Reading an EIIA-binding nanobody one replacement at a time

The most distinctive feature of this site is a histidine at the end of a helix, where the chain turns into a loop of small and greasy residues. It offers an aromatic ring to lean on and polar backbone beside it. The target is the PTS EIIA type-2 domain-containing protein from Lacticaseibacillus nasuensis, and the binder is a nanobody. Structures and binding outcomes alike are computed by a model, and nothing here was measured at the bench.

Target sequence: MQILTTTMAGQTVQAAMTDLGRYFQEHAIIAEPAAFARAVAKREALGSTYIGAGIATPHYVAPGLTPTLVIARSQSPLAWPDGHTVHLCLVLVLPPGGADAQMIKLMTALADATWLQRLSTATLPVIQELIRQVMEG
Starting nanobody: EVQLVESGGGLVQTGDSLRLSCAASGSVSNILLMAWFRQAPGKQRELVARVDSRGSTLYADFAKVRFTISRDTAKQTVYLQMSSLRPEDTAVYYCAVRVGRTLYWGQGTQVTVSS

Computed backbone of the complex, before any changes:
């Protein structure tokens, strides 16, 4: 699985997802930024992807995508639709049925509140390395 | 340390077809994807199509019917077959390849479609 890092300058969830959609297009991860933003909003409406410690896991599933994780830190606190404040998004981009063993290891680690707290306070390069170790270990 | 050589651009008329090609060389053992972008005057650069290392393709909505991306893995070359060209397809077309976390860019090739 490809792992990338970026920051989001948008001051709202909508603006932050717009930032991510353009980032994904610029990196050839997706073709239609607006479709990405709509799909993430639609998925959040079915149930929040907030997982604690100011961290959410928005995700986008569509045909033709290469499995990608983007670690995105917000420059501004984001008011998540469920009422929590989010500063870090672990954004998952997958083809249908694209979950694999590395994804399962990551999801298992994200259930650990102590490990989440490490992520919430670390720099992007450290977060990337911590996640890489869990997915590859 | 990836070099990209684009070719195939030019001046054509509405309804014509054109094939772009882009050869990648240098440190190319781990190309994760090959892609075409375009930038029309006064607009942001946008993805046209890409093909990943498993052959999976992704197209922008404007390209889905009229354009076909393909790759020759032995030559590390990506192609864009453009059919039924329209004046709004006028743009500089850029080849791009991803190796690791880096997206490398070609210099661009001009496609101009006259009415």
């Amino acid at each position: 699985m490809q792992i990338l890092t970026t920051t989001m300058a948008g001051q709202t969830v909508q603006a932050a997802m717009t930032d991510l959609g353009r980032y994904f297009q610029e990196h050839a991860i997706i073709a239609e930024p607006a479709a990405f933003a709509r799909a993430v909003a639609k998925r959040e409406a079915l149930g929040s992807t907030y997982i604690g410690a100011g961290i959410a896991t928005p995700h986008y599933v569509a045909p033709g995508l290469t499995p990608t994780l983007v670690i995105a830190r917000s420059q501004s606190p984001l008011a998540w639709p469920d009422g929590h404040t989010v500063h870090l998004c672990l954004v998952l981009v997958l083809p249908p049925g694209g979950a694999d063993a590395q994804m399962i290891k990551l999801m298992t680690a994200l259930a650990d509140a102590t490990w989440l707290q490490r992520l919430s306070t670390a720099t992007l390069p450290v977060i990337q390395e911590l996640i890489r170790q869990v997915m590859e270990g | 340390e990836v070099q990209l050589v684009e070719s195939g651009g030019g001046l054509v008329q509405t309804g014509d077809s054109l094939r772009l090609s882009c050869a990648a060389s240098g440190s190319v053992s781990n190309i994760l994807l090959m892609a075409w972008f375009r930038q029309a005057p006064g607009k942001q650069r946008e993805l046209v199509a890409r093909v990943d290392s498993r052959g999976s393709t992704l197209y922008a909505d404007f390209a889905k019917v009229r354009f076909t991306i393909s790759r020759d893995t032995a030559k590390q070359t990506v192609y864009l077959q453009m059919s039924s060209l329209r004046p709004e397809d006028t743009a500089v077309y850029y080849c791009a390849v991803r190796v690791g976390r880096t997206l490398y860019w070609g210099q661009g090739t001009q496609v101009t479609v006259s009415s």

Numbering is sequential along each chain. Every edit is in the nanobody, and "the template" means the best design so far.

That histidine is the target's His27. In the starting model, the binder's Arg98 and Leu103 (both CDR3) sit against it, and Arg98 also hydrogen-bonds to its backbone and to Gln2. Leu33 (CDR1) and the framework residues Phe37 and Leu47 cover Ala28. In CDR2, Arg50 hydrogen-bonds to the backbone of Ala28 and Gly64 and to Thr66, Asp52 also bonds Thr66, and Leu58 fills a pocket of Ile30, Ala31 and Leu65. At the edge, framework Asp61 lies near the like-charged Glu32, though its backbone hydrogen-bonds there.

The first design is R50W+T57Y. Arg50 makes the hydrogen bonds just described, while its CDR2 neighbor Thr57 only grazes Gly64. The pair is predicted to destabilize the complex severely, and the model no longer settles on a way to dock the binder. A likely reason is that tryptophan cannot replace arginine's several hydrogen bonds, though T57Y may share the blame.

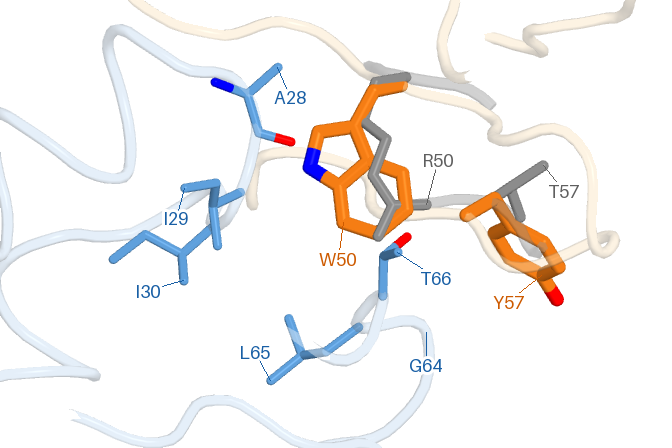
R50W and T57Y laid onto the earlier pose, with the old side chains in gray, the new ones in orange, and target residues including Ala28, Gly64 and Thr66 in blue. Throughout, dashed lines are the polar contacts of just the one model drawn; a bond that most other predictions lack is treated as absent in the text.

Next comes L32I+S56D+T57P, on the same template. Leu32 in CDR1 lightly touches Gln2, Ser56 hydrogen-bonds to the backbone of Gly64, and Thr57 brushes the same glycine. This design scores far below the template, again with no reliable placement. Proline stiffens the backbone, which may disturb the loop, but the three replacements can't be separated.

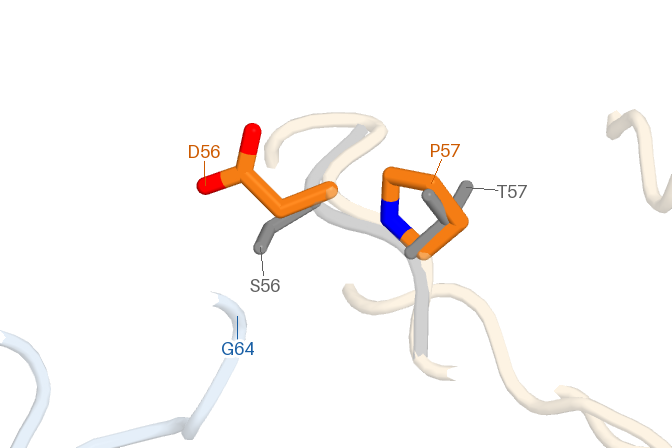
S56D and T57P laid onto the earlier pose, beside the target's Gly64.

R50V+T57P+R98K touches both arginines: Arg50 with its bonds to Ala28, Gly64 and Thr66, and Arg98 with its contacts to His27 and Gln2. Thr57 is again the light contact at Gly64. It underperforms the template in silico by a wide margin, and no dependable docking is left to inspect. Valine has no side-chain hydrogen bonds to offer, which plausibly hurts at position 50.

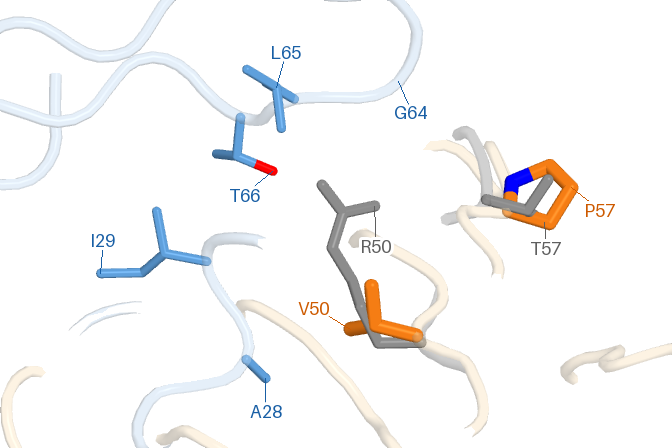
R50V and T57P laid onto the earlier pose, with Ala28, Gly64 and Thr66 among the target residues drawn.

D52T+T57N works on CDR2 alone. Asp52 hydrogen-bonds to the target's Thr66, and Thr57 skims Gly64. Binding is predicted to be much worse, with the docked arrangement lost. Threonine can still hydrogen-bond but carries no negative charge, so the missing charge may matter here.

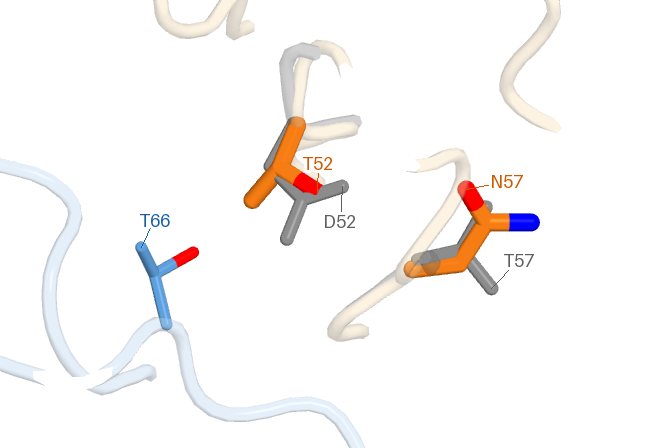
D52T and T57N laid onto the earlier pose, near the target's Thr66.

L32I+S56R+R101A changes three loops. Leu32 has its slight contact with Gln2, Ser56 its hydrogen bond to the Gly64 backbone, and Arg101 in CDR3 lies against Leu4 and hydrogen-bonds to Gln128. This design is predicted to bind better than the template, so it becomes the new template. Ile32 now sits firmly against Gln2 and Arg56 lies along Gly64, while Ala101 keeps only a trace of contact with Leu4. The longer side chain at 56 may help cover the glycine, but the gain belongs to the trio.

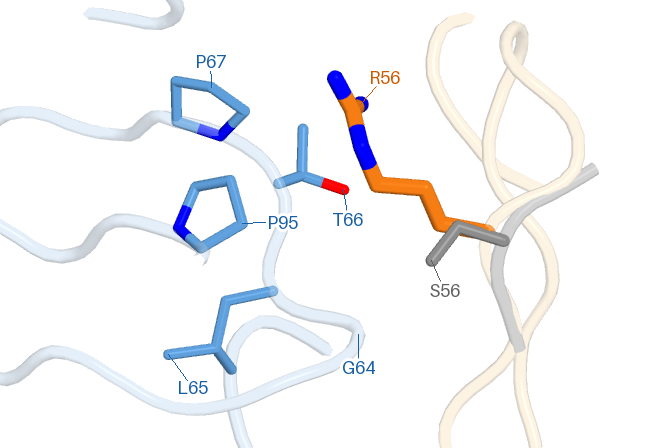
S56R beside the target's Gly64, Leu65, Thr66, Pro67 and Pro95.

On that new template, I32S+R50K+L58A replaces Ile32 at Gln2, Arg50 with its hydrogen bonds to Ala28, Gly64 and Thr66, and Leu58 in its pocket of Ile30, Ala31 and Leu65. The complex is predicted to be strongly destabilized, and the model finds no trustworthy pose. Alanine is much smaller than leucine and would probably leave that pocket underfilled. Lysine keeps the positive charge of Arg50 but has fewer ways to hydrogen-bond.

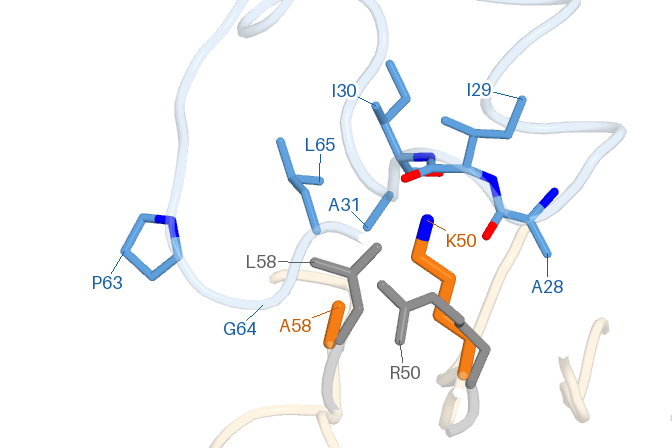
R50K and L58A laid onto the earlier pose, with target residues including Ala28, Ile30, Ala31 and Leu65.

I32V+D52N+Y59N is gentler on paper. Ile32 rests on Gln2, Asp52 hydrogen-bonds to Thr66, and Tyr59 in CDR2 has a marginal contact with Ala31. Even so, it scores far below the template, without a credible binding mode. Asparagine is nearly the same size as aspartate but neutral, so lost charge is again a reasonable suspect, alongside the other two replacements.

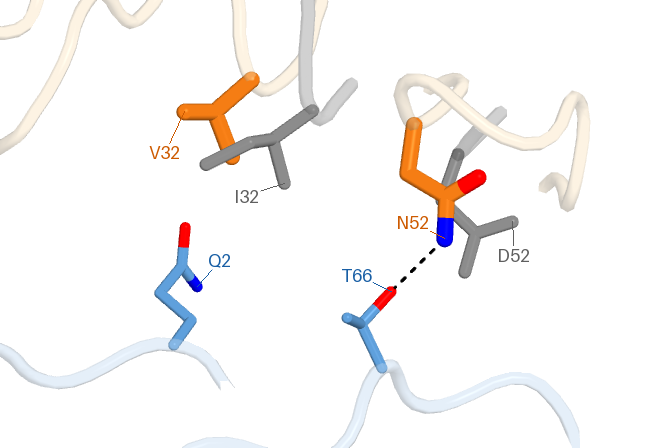
I32V and D52N, with the target's Gln2 and Thr66.

L33I+R50Y pairs Leu33, which covers Ala28, with Arg50 and its hydrogen bonds to Ala28, Gly64 and Thr66. Predicted binding weakens drastically, and the interface can't be placed with any assurance. Isoleucine is as greasy as leucine, so the larger chemical change is at 50, where tyrosine brings an aromatic ring but no positive charge.

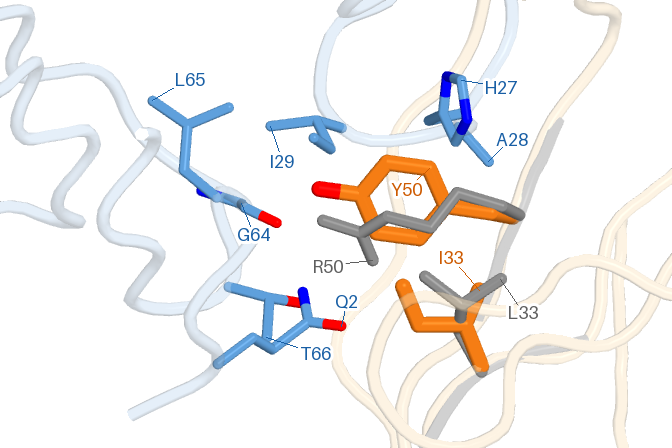
L33I and R50Y laid onto the earlier pose, with His27, Ala28, Gly64 and Thr66 among the target residues drawn.

I32L+L103G returns position 32 to its original leucine, giving up the isoleucine that lies on Gln2, and strips Leu103 from the side of His27. In silico the design falls far behind the template, and its docking is unresolved. Glycine has no side chain to set against the histidine, which probably matters, since leucine at 32 was tolerated in the starting design.

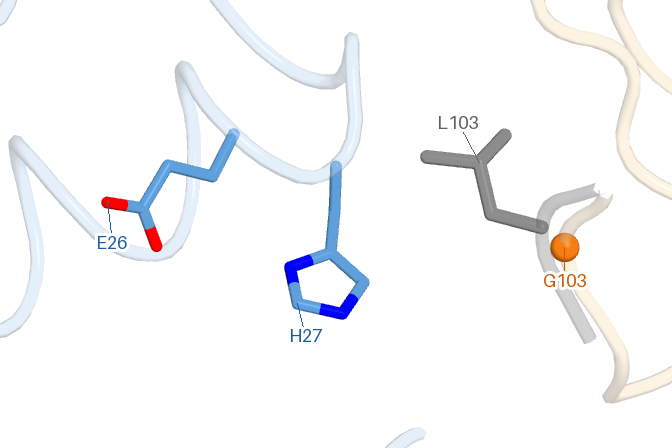
L103G laid onto the earlier pose, beside the target's Glu26 and His27.

D52W+R98Y+G100S spans two loops. Asp52 hydrogen-bonds to Thr66, Arg98 lies on His27 and bonds to its backbone, and Gly100 in CDR3 just meets Gln2. The complex is predicted to be far less stable, with no convincing pose. Tryptophan and tyrosine both remove a charge from a polar contact, a plausible cause that this combination can't divide.

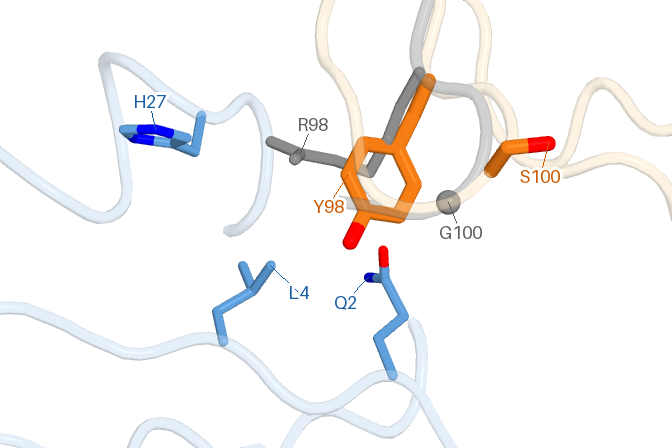
R98Y and G100S laid onto the earlier pose, near the target's Gln2, Leu4 and His27.

R50K+A101Y+L103P revisits Arg50 and its bonds to Ala28, Gly64 and Thr66, puts a large ring at Ala101, which hardly reaches Leu4, and exchanges the Leu103 that lies against His27. It is predicted to bind much worse, and the docked position is again lost. Proline is smaller and more rigid than leucine, which may cost contact with the histidine, but any of the three could contribute.

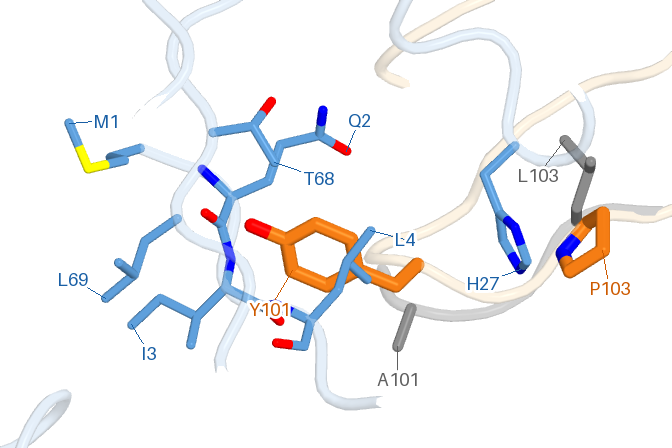
A101Y and L103P laid onto the earlier pose, with Gln2, Leu4 and His27 among the target residues drawn.

R50M+R98I takes out both key arginines: Arg50 at Ala28, Gly64 and Thr66, and Arg98 at His27. The design underperforms heavily in silico, leaving no usable pose. Methionine and isoleucine are uncharged and can't replace side-chain hydrogen bonds, the likeliest explanation for the pair.

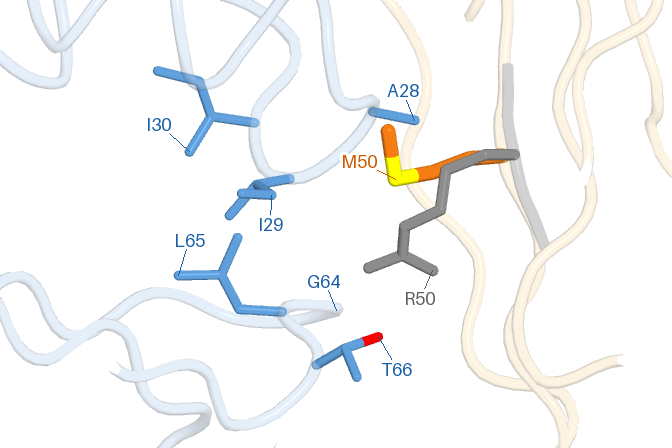
R50M laid onto the earlier pose, with target residues including Ala28, Gly64 and Thr66.

S53N+V99I involves two residues, one in CDR2 and one in CDR3, that have no lasting contact with the target. This design outperforms the template in silico and replaces it. Neither new side chain reaches the target either, so the direct contacts don't explain the gain. Arg98 does now hydrogen-bond to the side chains of Gln2 and His27 as well as to the His27 backbone, but what links that to these replacements is unclear.

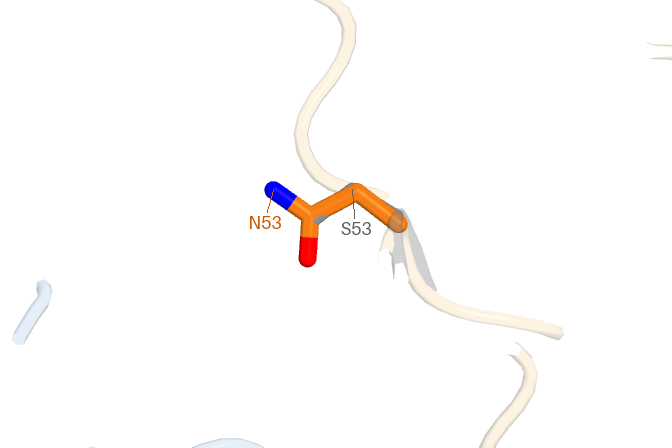
S53N in CDR2, with no target residue close enough to be drawn.

R56M+R98K+L103D starts from this newer template. Arg56 lies along Gly64, Arg98 holds Gln2 and His27, and Leu103 rests on His27. Predicted binding is weakened severely, and the model can't place the binder with conviction. Aspartate swaps a greasy contact for a charged one, and lysine has fewer hydrogen-bonding options than arginine. Either could be responsible.

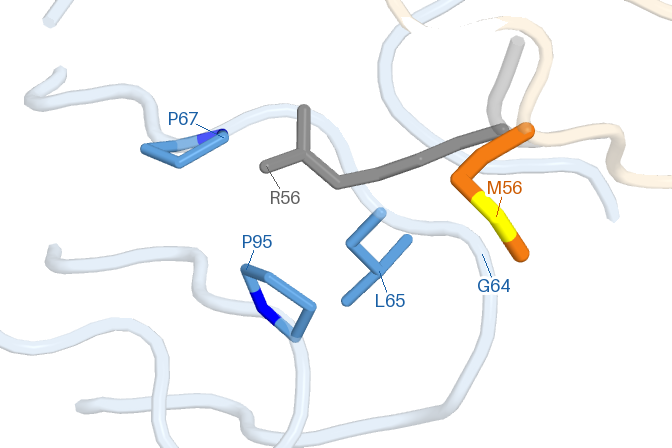
R56M laid onto the earlier pose, near the target's Gly64, Leu65, Pro67 and Pro95.

L33A+T57N+A101Y combines Leu33 on Ala28, Thr57 at the fringe of Gly64, and Ala101 at the fringe of Leu4. It scores below the template, a clear loss but not a collapse, and the pose survives. Tyr101 gains contact with Leu4 and hydrogen bonds to Arg132 and the backbone of Ile3. Asn57 still only grazes Gly64. Ala33 no longer holds Ala28, and Arg50 loses its hydrogen bond to that residue's backbone. The smaller side chain at 33 may explain part of this, and the new contacts at 101 don't make up for it.

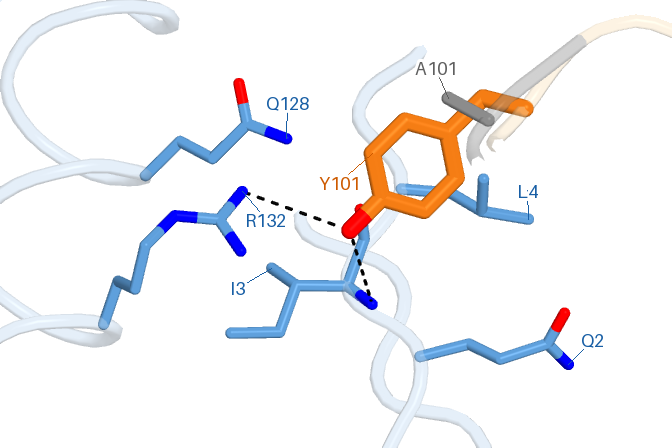
A101Y beside the target's Gln2, Ile3, Leu4, Gln128 and Arg132.

D52W+R98G removes Asp52 from Thr66 and Arg98 from Gln2 and His27. The complex is predicted to be greatly destabilized, with no firm docking. Glycine offers no side chain for any of Arg98's contacts, and tryptophan lacks the charge of Asp52.

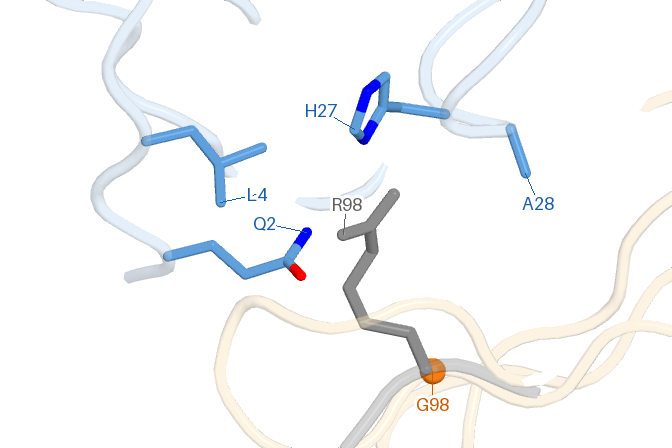
R98G laid onto the earlier pose, with the target's Gln2, Leu4, His27 and Ala28.

L33P+G100V changes Leu33 on Ala28 and Gly100, which merely touches Gln2. It is predicted to bind far worse, and no stable pose emerges. Proline's rigidity is a possible culprit, as is the added bulk at 100.

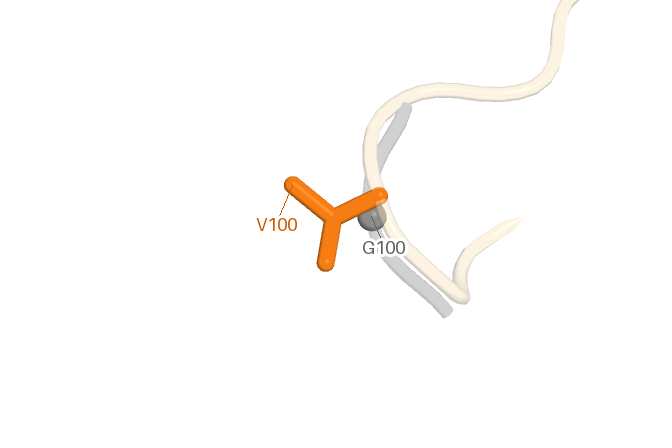
G100V in CDR3, with no target residue close enough to be drawn.

T57N+L58F+R98F alters Thr57 at Gly64, Leu58 in its pocket of Ile30, Ala31 and Leu65, and Arg98 on Gln2 and His27. The design lands far below the template in silico, its pose unresolved. Phenylalanine could still stack on a histidine but can't supply arginine's hydrogen bonds, and at 58 it may simply be too large.

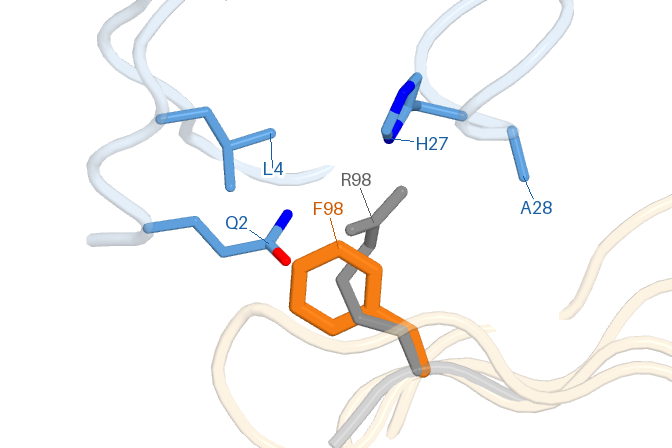
R98F laid onto the earlier pose, with the target's Gln2, Leu4, His27 and Ala28.

The best design overall is therefore the template set by S53N+V99I, which also carries L32I, S56R and R101A. It is predicted to bind far better than the start, with moderate confidence in its interface.

Best design: EVQLVESGGGLVQTGDSLRLSCAASGSVSNIILMAWFRQAPGKQRELVARVDNRGRTLYADFAKVRFTISRDTAKQTVYLQMSSLRPEDTAVYYCAVRIGATLYWGQGTQVTVSS

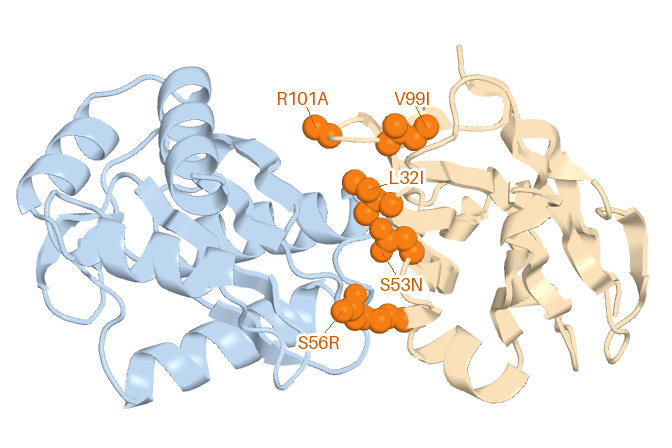
The whole complex, with the target in pale blue, the binder in pale orange, and the side chains that differ from the start as orange spheres.

What does this target want? The predictions favor arginine at 50 and 98, where hydrogen bonds reach Ala28, Gly64 and Thr66 on one side and Gln2 and His27 on the other. Every design that replaces either one falls far behind, even with lysine, so charge alone seems insufficient. They favor aspartate at 52 facing Thr66, since all the neutral substitutes sit in failing designs. They also favor leucine at 33, 58 and 103, against Ala28, the Ile30 pocket and His27. Avoid shrinking these, stiffening 33 or 103 with proline, or putting a charge at 103. All of this rests on combined replacements, so no single position is proven decisive.

Isoleucine at 32, arginine at 56 and alanine at 101 are favored as a set, and tyrosine at 101 shows that extra contacts needn't mean stronger predicted binding. Thr57 is best left alone for now, though its replacements always came with others. Asn53 and Ile99 are worth keeping, with the reason still open.